Design review of a minibinder against a non-heme iron oxygenase ferredoxin subunit

An asparagine on a short helical stretch is the most distinctive residue of this site on the target, the ferredoxin subunit of a non-heme iron oxygenase from Gammaproteobacteria. Around it lie a tryptophan and leucine patch, proline-bearing loops and a group of arginines on strands.

Target sequence: MTSKTPGKKPAEPLGEFTRFCPLADVPAGTRKALKMGDSWVLVINANDRLFAVAGLCSHQAKPLLNGRVRNCRITCPVHGARFDLATGEALDLPATKPIATYDLRVVDGWIEVCL

Starting binder, a helical protein of 81 residues: QFYDYLLIVFAAVEAYAKTRDEKYFDIALEKMRKMVALMKAEKDPEDKNDDRFNIRFYIEMLAEFDPENKELLEVKESFLQ

In silico complex, binder last:
């Protein structure tokens, strides 16, 4: 399984970490979204924890990256579905499928993400 | 409300990307001006920060299509004030 979710049993990562942005660009309480290859990736600094998740909601591929982040959960602004940032799991209907989460690390002052 | 305008911007940018019909770019900018005004009036600092991120995101997305658009540059200037 190449989609890395911290709360799921870790499969060994098969991909490589790619530089996302400097850590200084994502201070506590902020986020940054970048398109990496064909995927929107959202990096969130919530409660001094960094998360990397899919930028599109699994329900109808709507823009999750624009959603409200509270209590390590993100709310899709289209239908109000919430997702757990640590596991990617959908918490509310109408969404039933999890969103992707990615392994993330900080190296030499840079956030790096493994897709 | 802010998110009502944001959803219109998302739809307009999506339509612009598919059709390249300038009316959708203009619709997005019109609603973004309202979003900037709402963000500046927002008193909750967490909500204001979310609003700021969302406006900046769409400014950058529209700039990928037309970085020299004068109306976009005016929205960006207003946003940064």

All structures here are modelled, and each verdict on binding is a prediction drawn from them, not a measurement.

At the start, the binder's first helix lays Tyr3, Leu6 and Phe10 against target Pro77, Asn66 and Pro63, respectively. Its third helix meets target Asn66 with Asn54 and Tyr58, covers target Leu65 with Phe53 and Phe57, and turns acidic residues toward the target's arginines.

The first mutant changes binder phenylalanine 57 to asparagine and gives a predicted loss. The original ring, on the third helix, rests against target Trp40 and Leu65, while the mutant cannot be placed reliably on the target. A small polar amide is probably a poor cover for that hydrophobic patch. The starting sequence remains the working design.

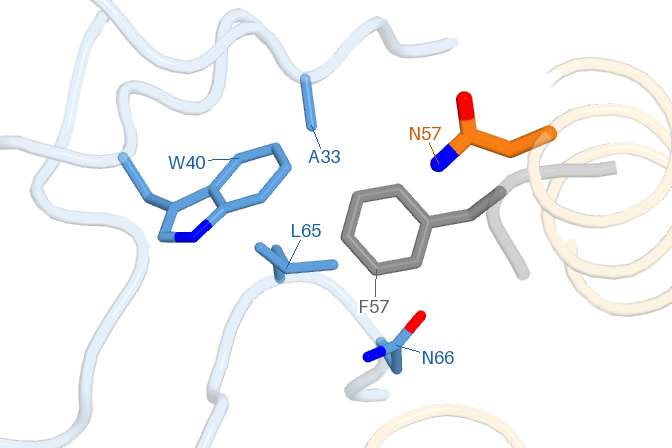
Binder phenylalanine 57 to asparagine near target Trp40 and Leu65, with the old side chain in gray, the new one in orange and target residues in blue. These views use one predicted model apiece and draw its polar contacts as dashes; the discussion ignores those that don't recur across predictions.

Changing binder leucine 6 and phenylalanine 57 both to methionine also brings a predicted loss. Leu6 had leaned on target Asn66, and Phe57 on target Trp40 and Leu65, but the new complex is too uncertain to read. Flexible methionine may be a poor substitute for a flat ring, although either replacement could be responsible.

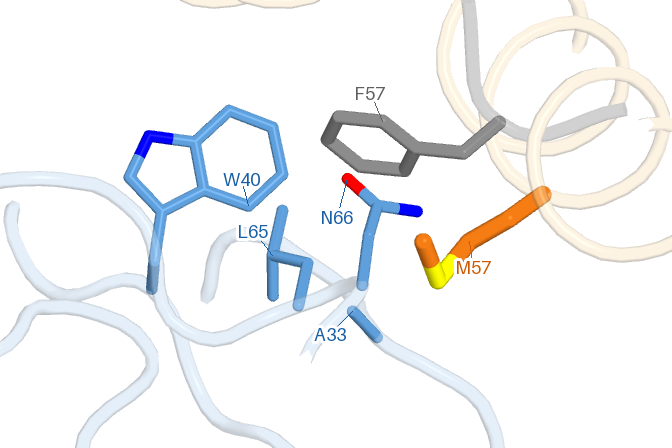
Binder phenylalanine 57 to methionine, beside target Trp40 and Leu65.

Binder leucine 6 to phenylalanine, together with phenylalanine 53 to tryptophan, is a predicted loss. In the working design, Phe53 lies across target Arg31, Lys32, Ala33 and Leu65. The mutant has no dependable modelled position, so crowding by one or both larger side chains is only a possible explanation.

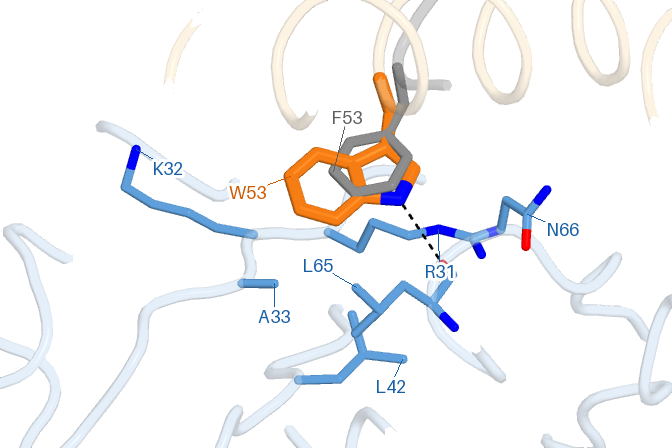
Binder phenylalanine 53 to tryptophan, among target Arg31, Lys32, Ala33 and Leu65.

On its own, binder leucine 6 to valine yields a predicted gain. Valine keeps the contact that leucine made with target Asn66, and binder Tyr3 now settles against that asparagine too. The shorter side chain may let the first helix fit more closely around it. Val6 enters the working design.

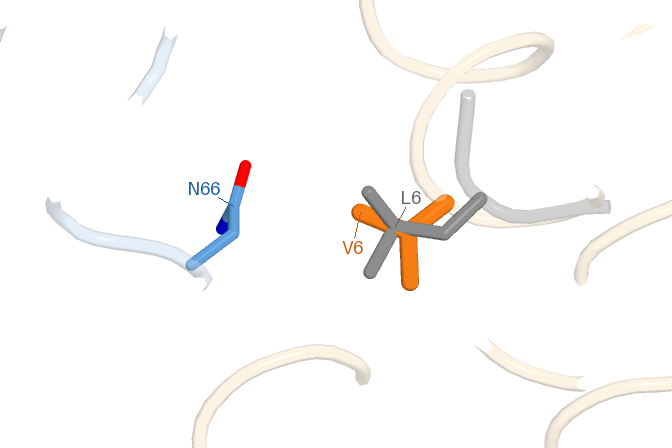
Binder leucine 6 to valine, next to target Asn66.

The next mutant combines binder tyrosine 3 to glutamine with phenylalanine 10 to threonine, for a predicted loss. Tyr3 had spread over target Asn66, Gly67, Arg68 and Pro77. Glutamine retains its hydrogen bond to the Asn66 backbone but otherwise rests only on Arg68. Thr10 merely grazes target Pro63, which Phe10 had covered, and Asn66. Binder Asp50 also loses its salt bridge to target Arg70. Thinner packing may contribute, though the replacements cannot be judged separately.

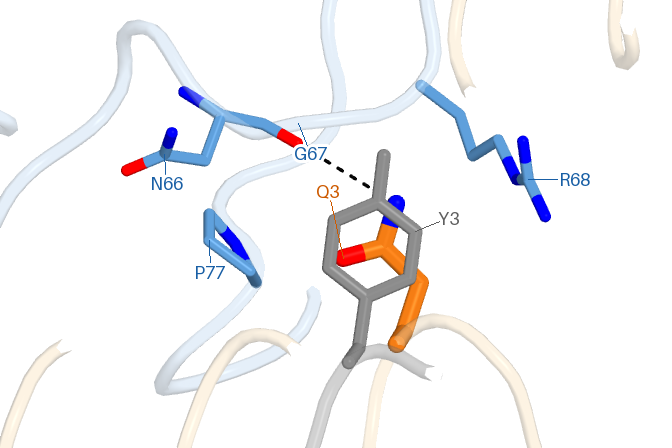
Binder tyrosine 3 to glutamine, with target Asn66, Gly67, Arg68 and Pro77.

At the same binder positions, tyrosine 3 to threonine and phenylalanine 10 to glycine leave predicted binding about unchanged. Thr3 keeps only target Pro77, and Gly10 has no lasting contact. Binder Asp47 loses its salt bridge to target Arg68, and binder Tyr58 its packing against target Asn66. The contacts do not explain why this is tolerated, and the result warns against treating either ring on the first helix as essential. The working design keeps Tyr3 and Phe10.

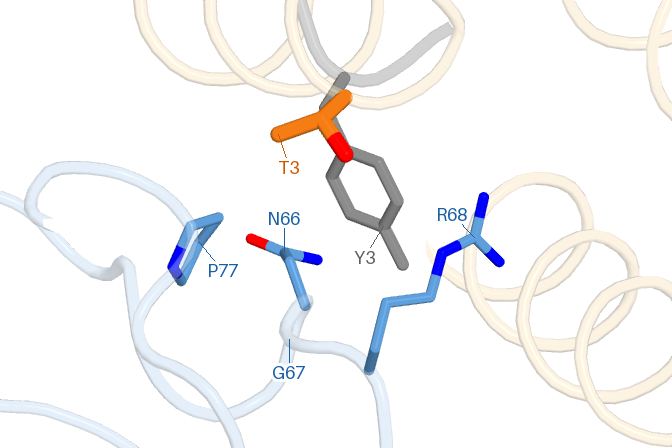
Binder tyrosine 3 to threonine, with target Asn66, Gly67, Arg68 and Pro77.

Binder phenylalanine 2 to tyrosine, paired with arginine 52 to lysine, produces a large predicted gain. Neither original residue touches the target consistently. Afterwards Tyr2, on the first helix, only brushes target Arg68, and Lys52, on the third, still has no steady partner. These contacts cannot account for the size of the effect, and neither replacement can take the credit alone. Both are carried forward.

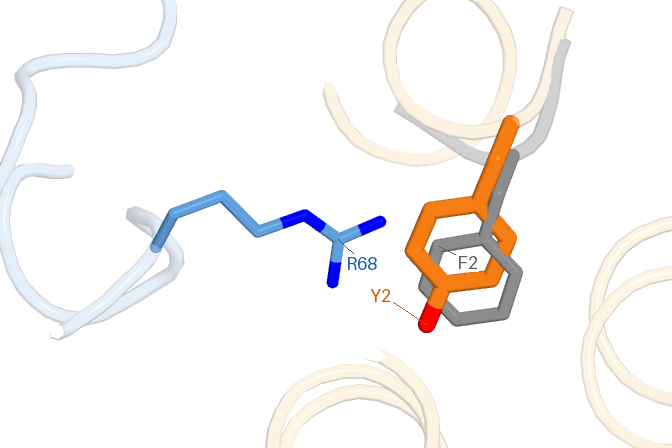
Binder phenylalanine 2 to tyrosine, near target Arg68.

Shortening binder leucine 7 to valine results in a predicted loss. Leucine reaches from the first helix to target Pro77 and Val78, whereas valine scarcely meets them, and binder Tyr3 no longer rests against target Asn66. In this setting, the smaller side chain seems to cover the nonpolar loop less well. Leu7 stays.

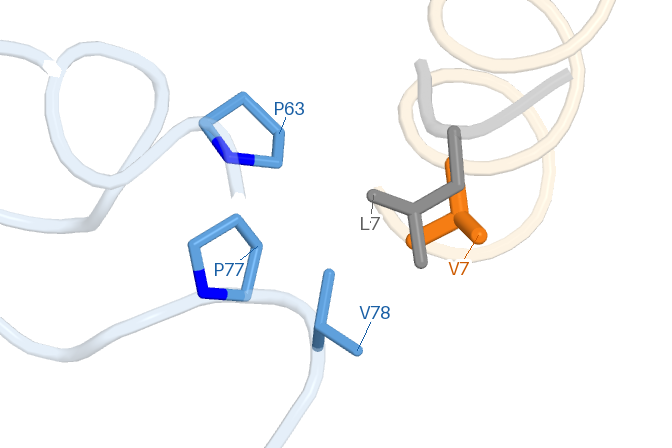
Binder leucine 7 to valine, facing target Pro63, Pro77 and Val78.

With binder arginine 33 and arginine 56 both changed to glutamine, the prediction is essentially level. These positions, on the second and third helices, make no sustained contact with the target before or after, which fits the outcome. Neither replacement is kept.

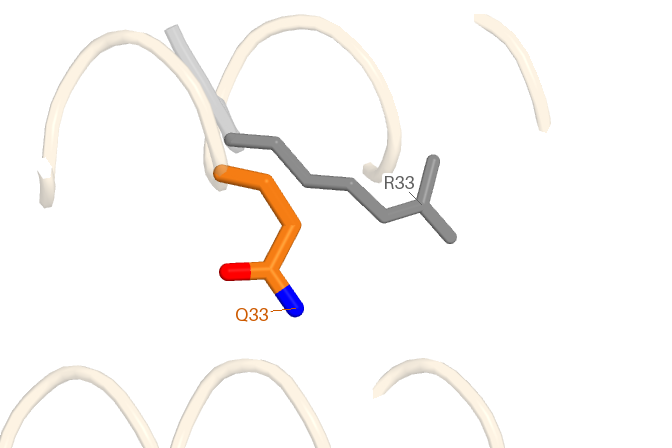
Binder arginine 33 to glutamine, with no target residue near enough to be drawn.

A mutant joining binder leucine 7 to valine with arginine 33 to glutamine shows a predicted loss. Val7 again only skims target Pro77 and Val78, and binder position 33 remains away from the interface. The valine is the likelier cause, since it does much the same alone.

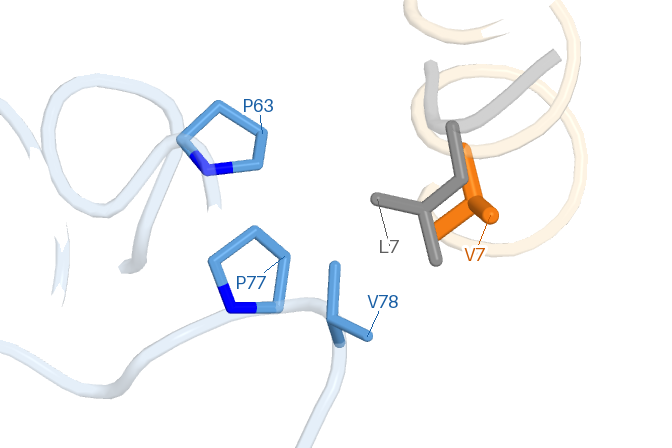
Binder leucine 7 to valine, shown with target Pro63, Pro77 and Val78.

When binder leucine 7 to valine comes with aspartate 51 to histidine, the result is a predicted gain. Here Val7 does sit against target Pro77 and Val78. On the third helix, Asp51 had formed a salt bridge with target Arg68, while His51 finds no regular partner. Binder Tyr3 loses its packing and hydrogen bond with target Asn66, and binder Asp47 loses a backbone hydrogen bond to target Arg68.

Because valine alone is unfavorable in the same working design, the histidine appears to make the difference, at least alongside Val7. It may let the helices seat differently, but the lost contacts offer no clear reason for a gain. Both replacements join the working design.

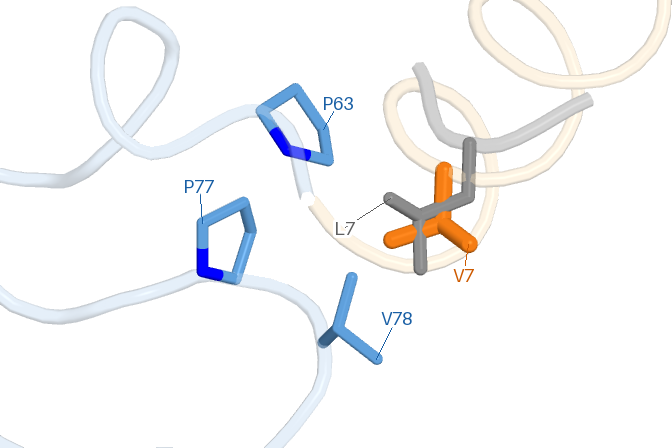
Binder leucine 7 to valine, alongside target Pro63, Pro77 and Val78.

Changing binder tyrosine 58 to leucine causes a large predicted loss. From the third helix, the tyrosine both lies against target Asn66 and hydrogen bonds to it. Leucine holds no stable contact, and binder Tyr3 also comes away from target Pro77. This single replacement suggests that hydrophobic bulk is not enough here, and that the target's amide is better served by a long aromatic side chain with a polar tip.

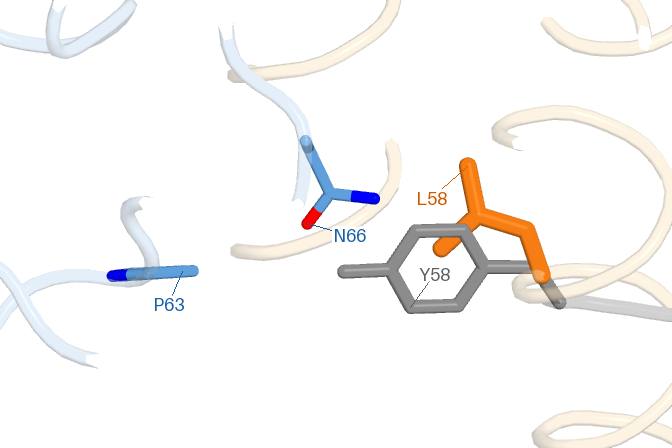
Binder tyrosine 58 to leucine, near target Pro63 and Asn66.

Binder glutamate 46 to lysine and asparagine 49 to phenylalanine, both on the third helix, together give a large predicted loss. Lys46 still touches target Arg70 but cannot form glutamate's salt bridge, and binder Asp44 loses its own bridge to that arginine. Phe49 makes only glancing contact around target Gly29, much as Asn49 did. Binder Val7 leaves target Pro77, while binder Phe10 and Met61 pick up target Leu56 and Trp40, respectively. Charge repulsion at Arg70 is a plausible cause, though the lysine is not tested alone.

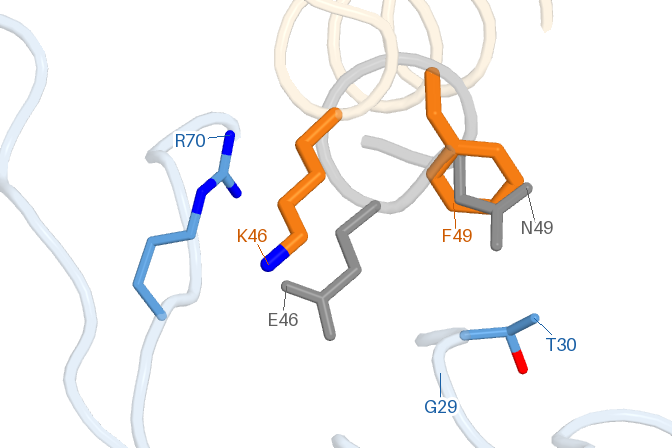
Binder glutamate 46 to lysine and asparagine 49 to phenylalanine, with target Gly29, Thr30 and Arg70.

For binder aspartate 50 to serine plus asparagine 54 to tyrosine, the predicted loss is large. Asp50 had made a salt bridge to target Arg31 and a hydrogen bond to the backbone of target Val69. Asn54 had hydrogen bonded to both the backbone and side chain of target Asn66. The mutant yields no trustworthy arrangement. Serine lacks the charge and tyrosine is much bulkier than asparagine, so either could disrupt this polar network.

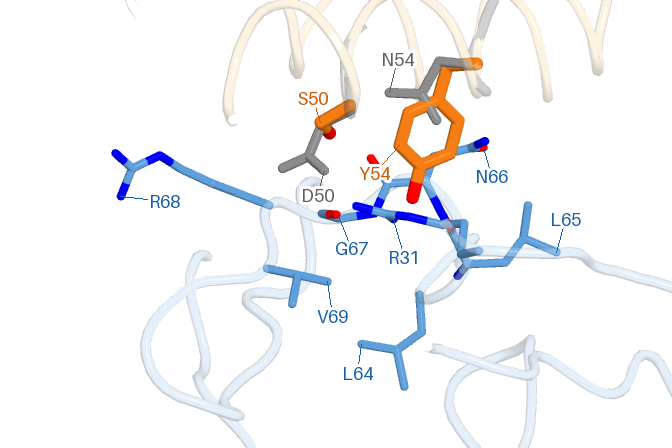
Binder asparagine 54 to tyrosine and aspartate 50 to serine, laid onto the earlier design's pose beside target Arg31, Asn66 and Val69.

Binder lysine 76 to arginine makes no appreciable difference to the prediction. The position is on the fourth helix, the charge is conserved, and neither side chain engages the target. The working design retains lysine.

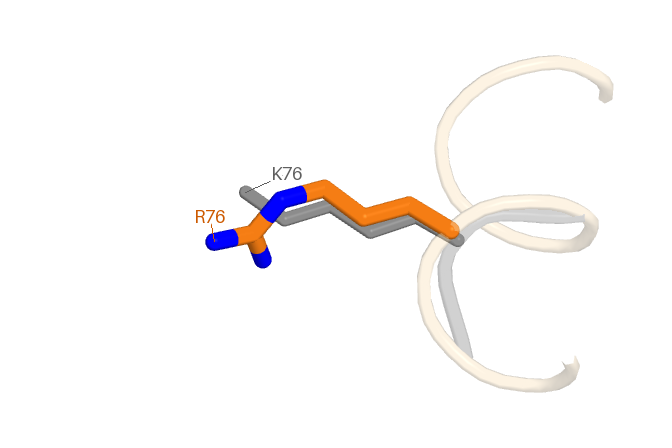
Binder lysine 76 to arginine, with no target residue close enough to show.

Binder tyrosine 3 to aspartate, combined with glutamate 46 to threonine, leads to a large predicted loss. Asp3 keeps target Pro77 but gives up the ring's contacts with Gly67 and Arg68. Thr46 remains against target Arg70 without the salt bridge, and binder Asp50 loses its hydrogen bond to the target's Val69 backbone. Both mutants that remove Glu46 fare badly, which hints that its charge matters, but each carries another replacement.

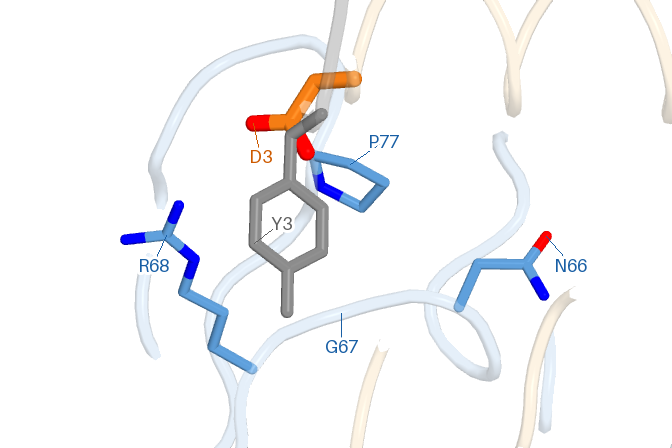
Binder tyrosine 3 to aspartate, with target Asn66, Gly67, Arg68 and Pro77.

The best design overall carries phenylalanine 2 to tyrosine, leucine 6 to valine, leucine 7 to valine, aspartate 51 to histidine and arginine 52 to lysine. It shows a large predicted gain over the start, and its interface is modelled with confidence.

Final sequence: QYYDYVVIVFAAVEAYAKTRDEKYFDIALEKMRKMVALMKAEKDPEDKNDHKFNIRFYIEMLAEFDPENKELLEVKESFLQ

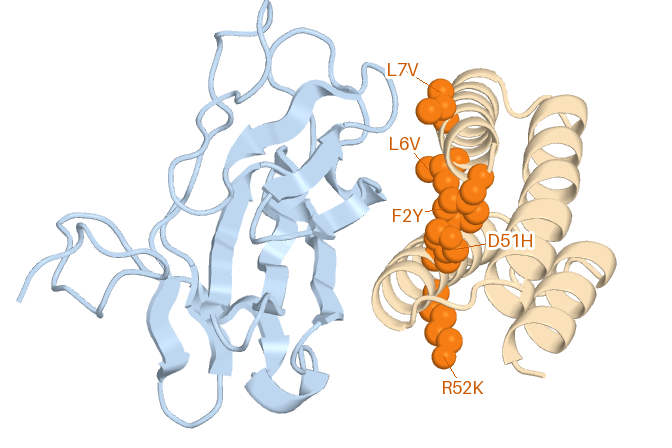
The whole final complex, with the target in pale blue, the binder in pale orange and side chains that differ from the start as orange spheres.

The predictions favor a binder that surrounds target Asn66, with a compact valine at binder position 6, a hydrogen-bonding asparagine at 54 and a tyrosine at 58. They favor phenylalanines at 53 and 57 to cover the target surface around Ala33, Trp40 and Leu65. Acidic residues at binder positions 44, 46, 47 and 50 complement target Arg31, Arg68 and Arg70, although the replacement of binder Asp51 shows that not every salt bridge needs keeping.

Binder positions 3, 7 and 10 offer nonpolar surface to the target's loops, but their needs depend on context: small residues at 3 and 10 are tolerated in one pairing, and Val7 is favored only with His51. Tyr2 and Lys52 are also best kept together. The predictions argue against a small polar residue at binder position 57 and leucine at 58. Less certainly, since those replacements came in pairs, they discourage removing the negative charge at 46 or 50 and enlarging the side chain at 53 or 54.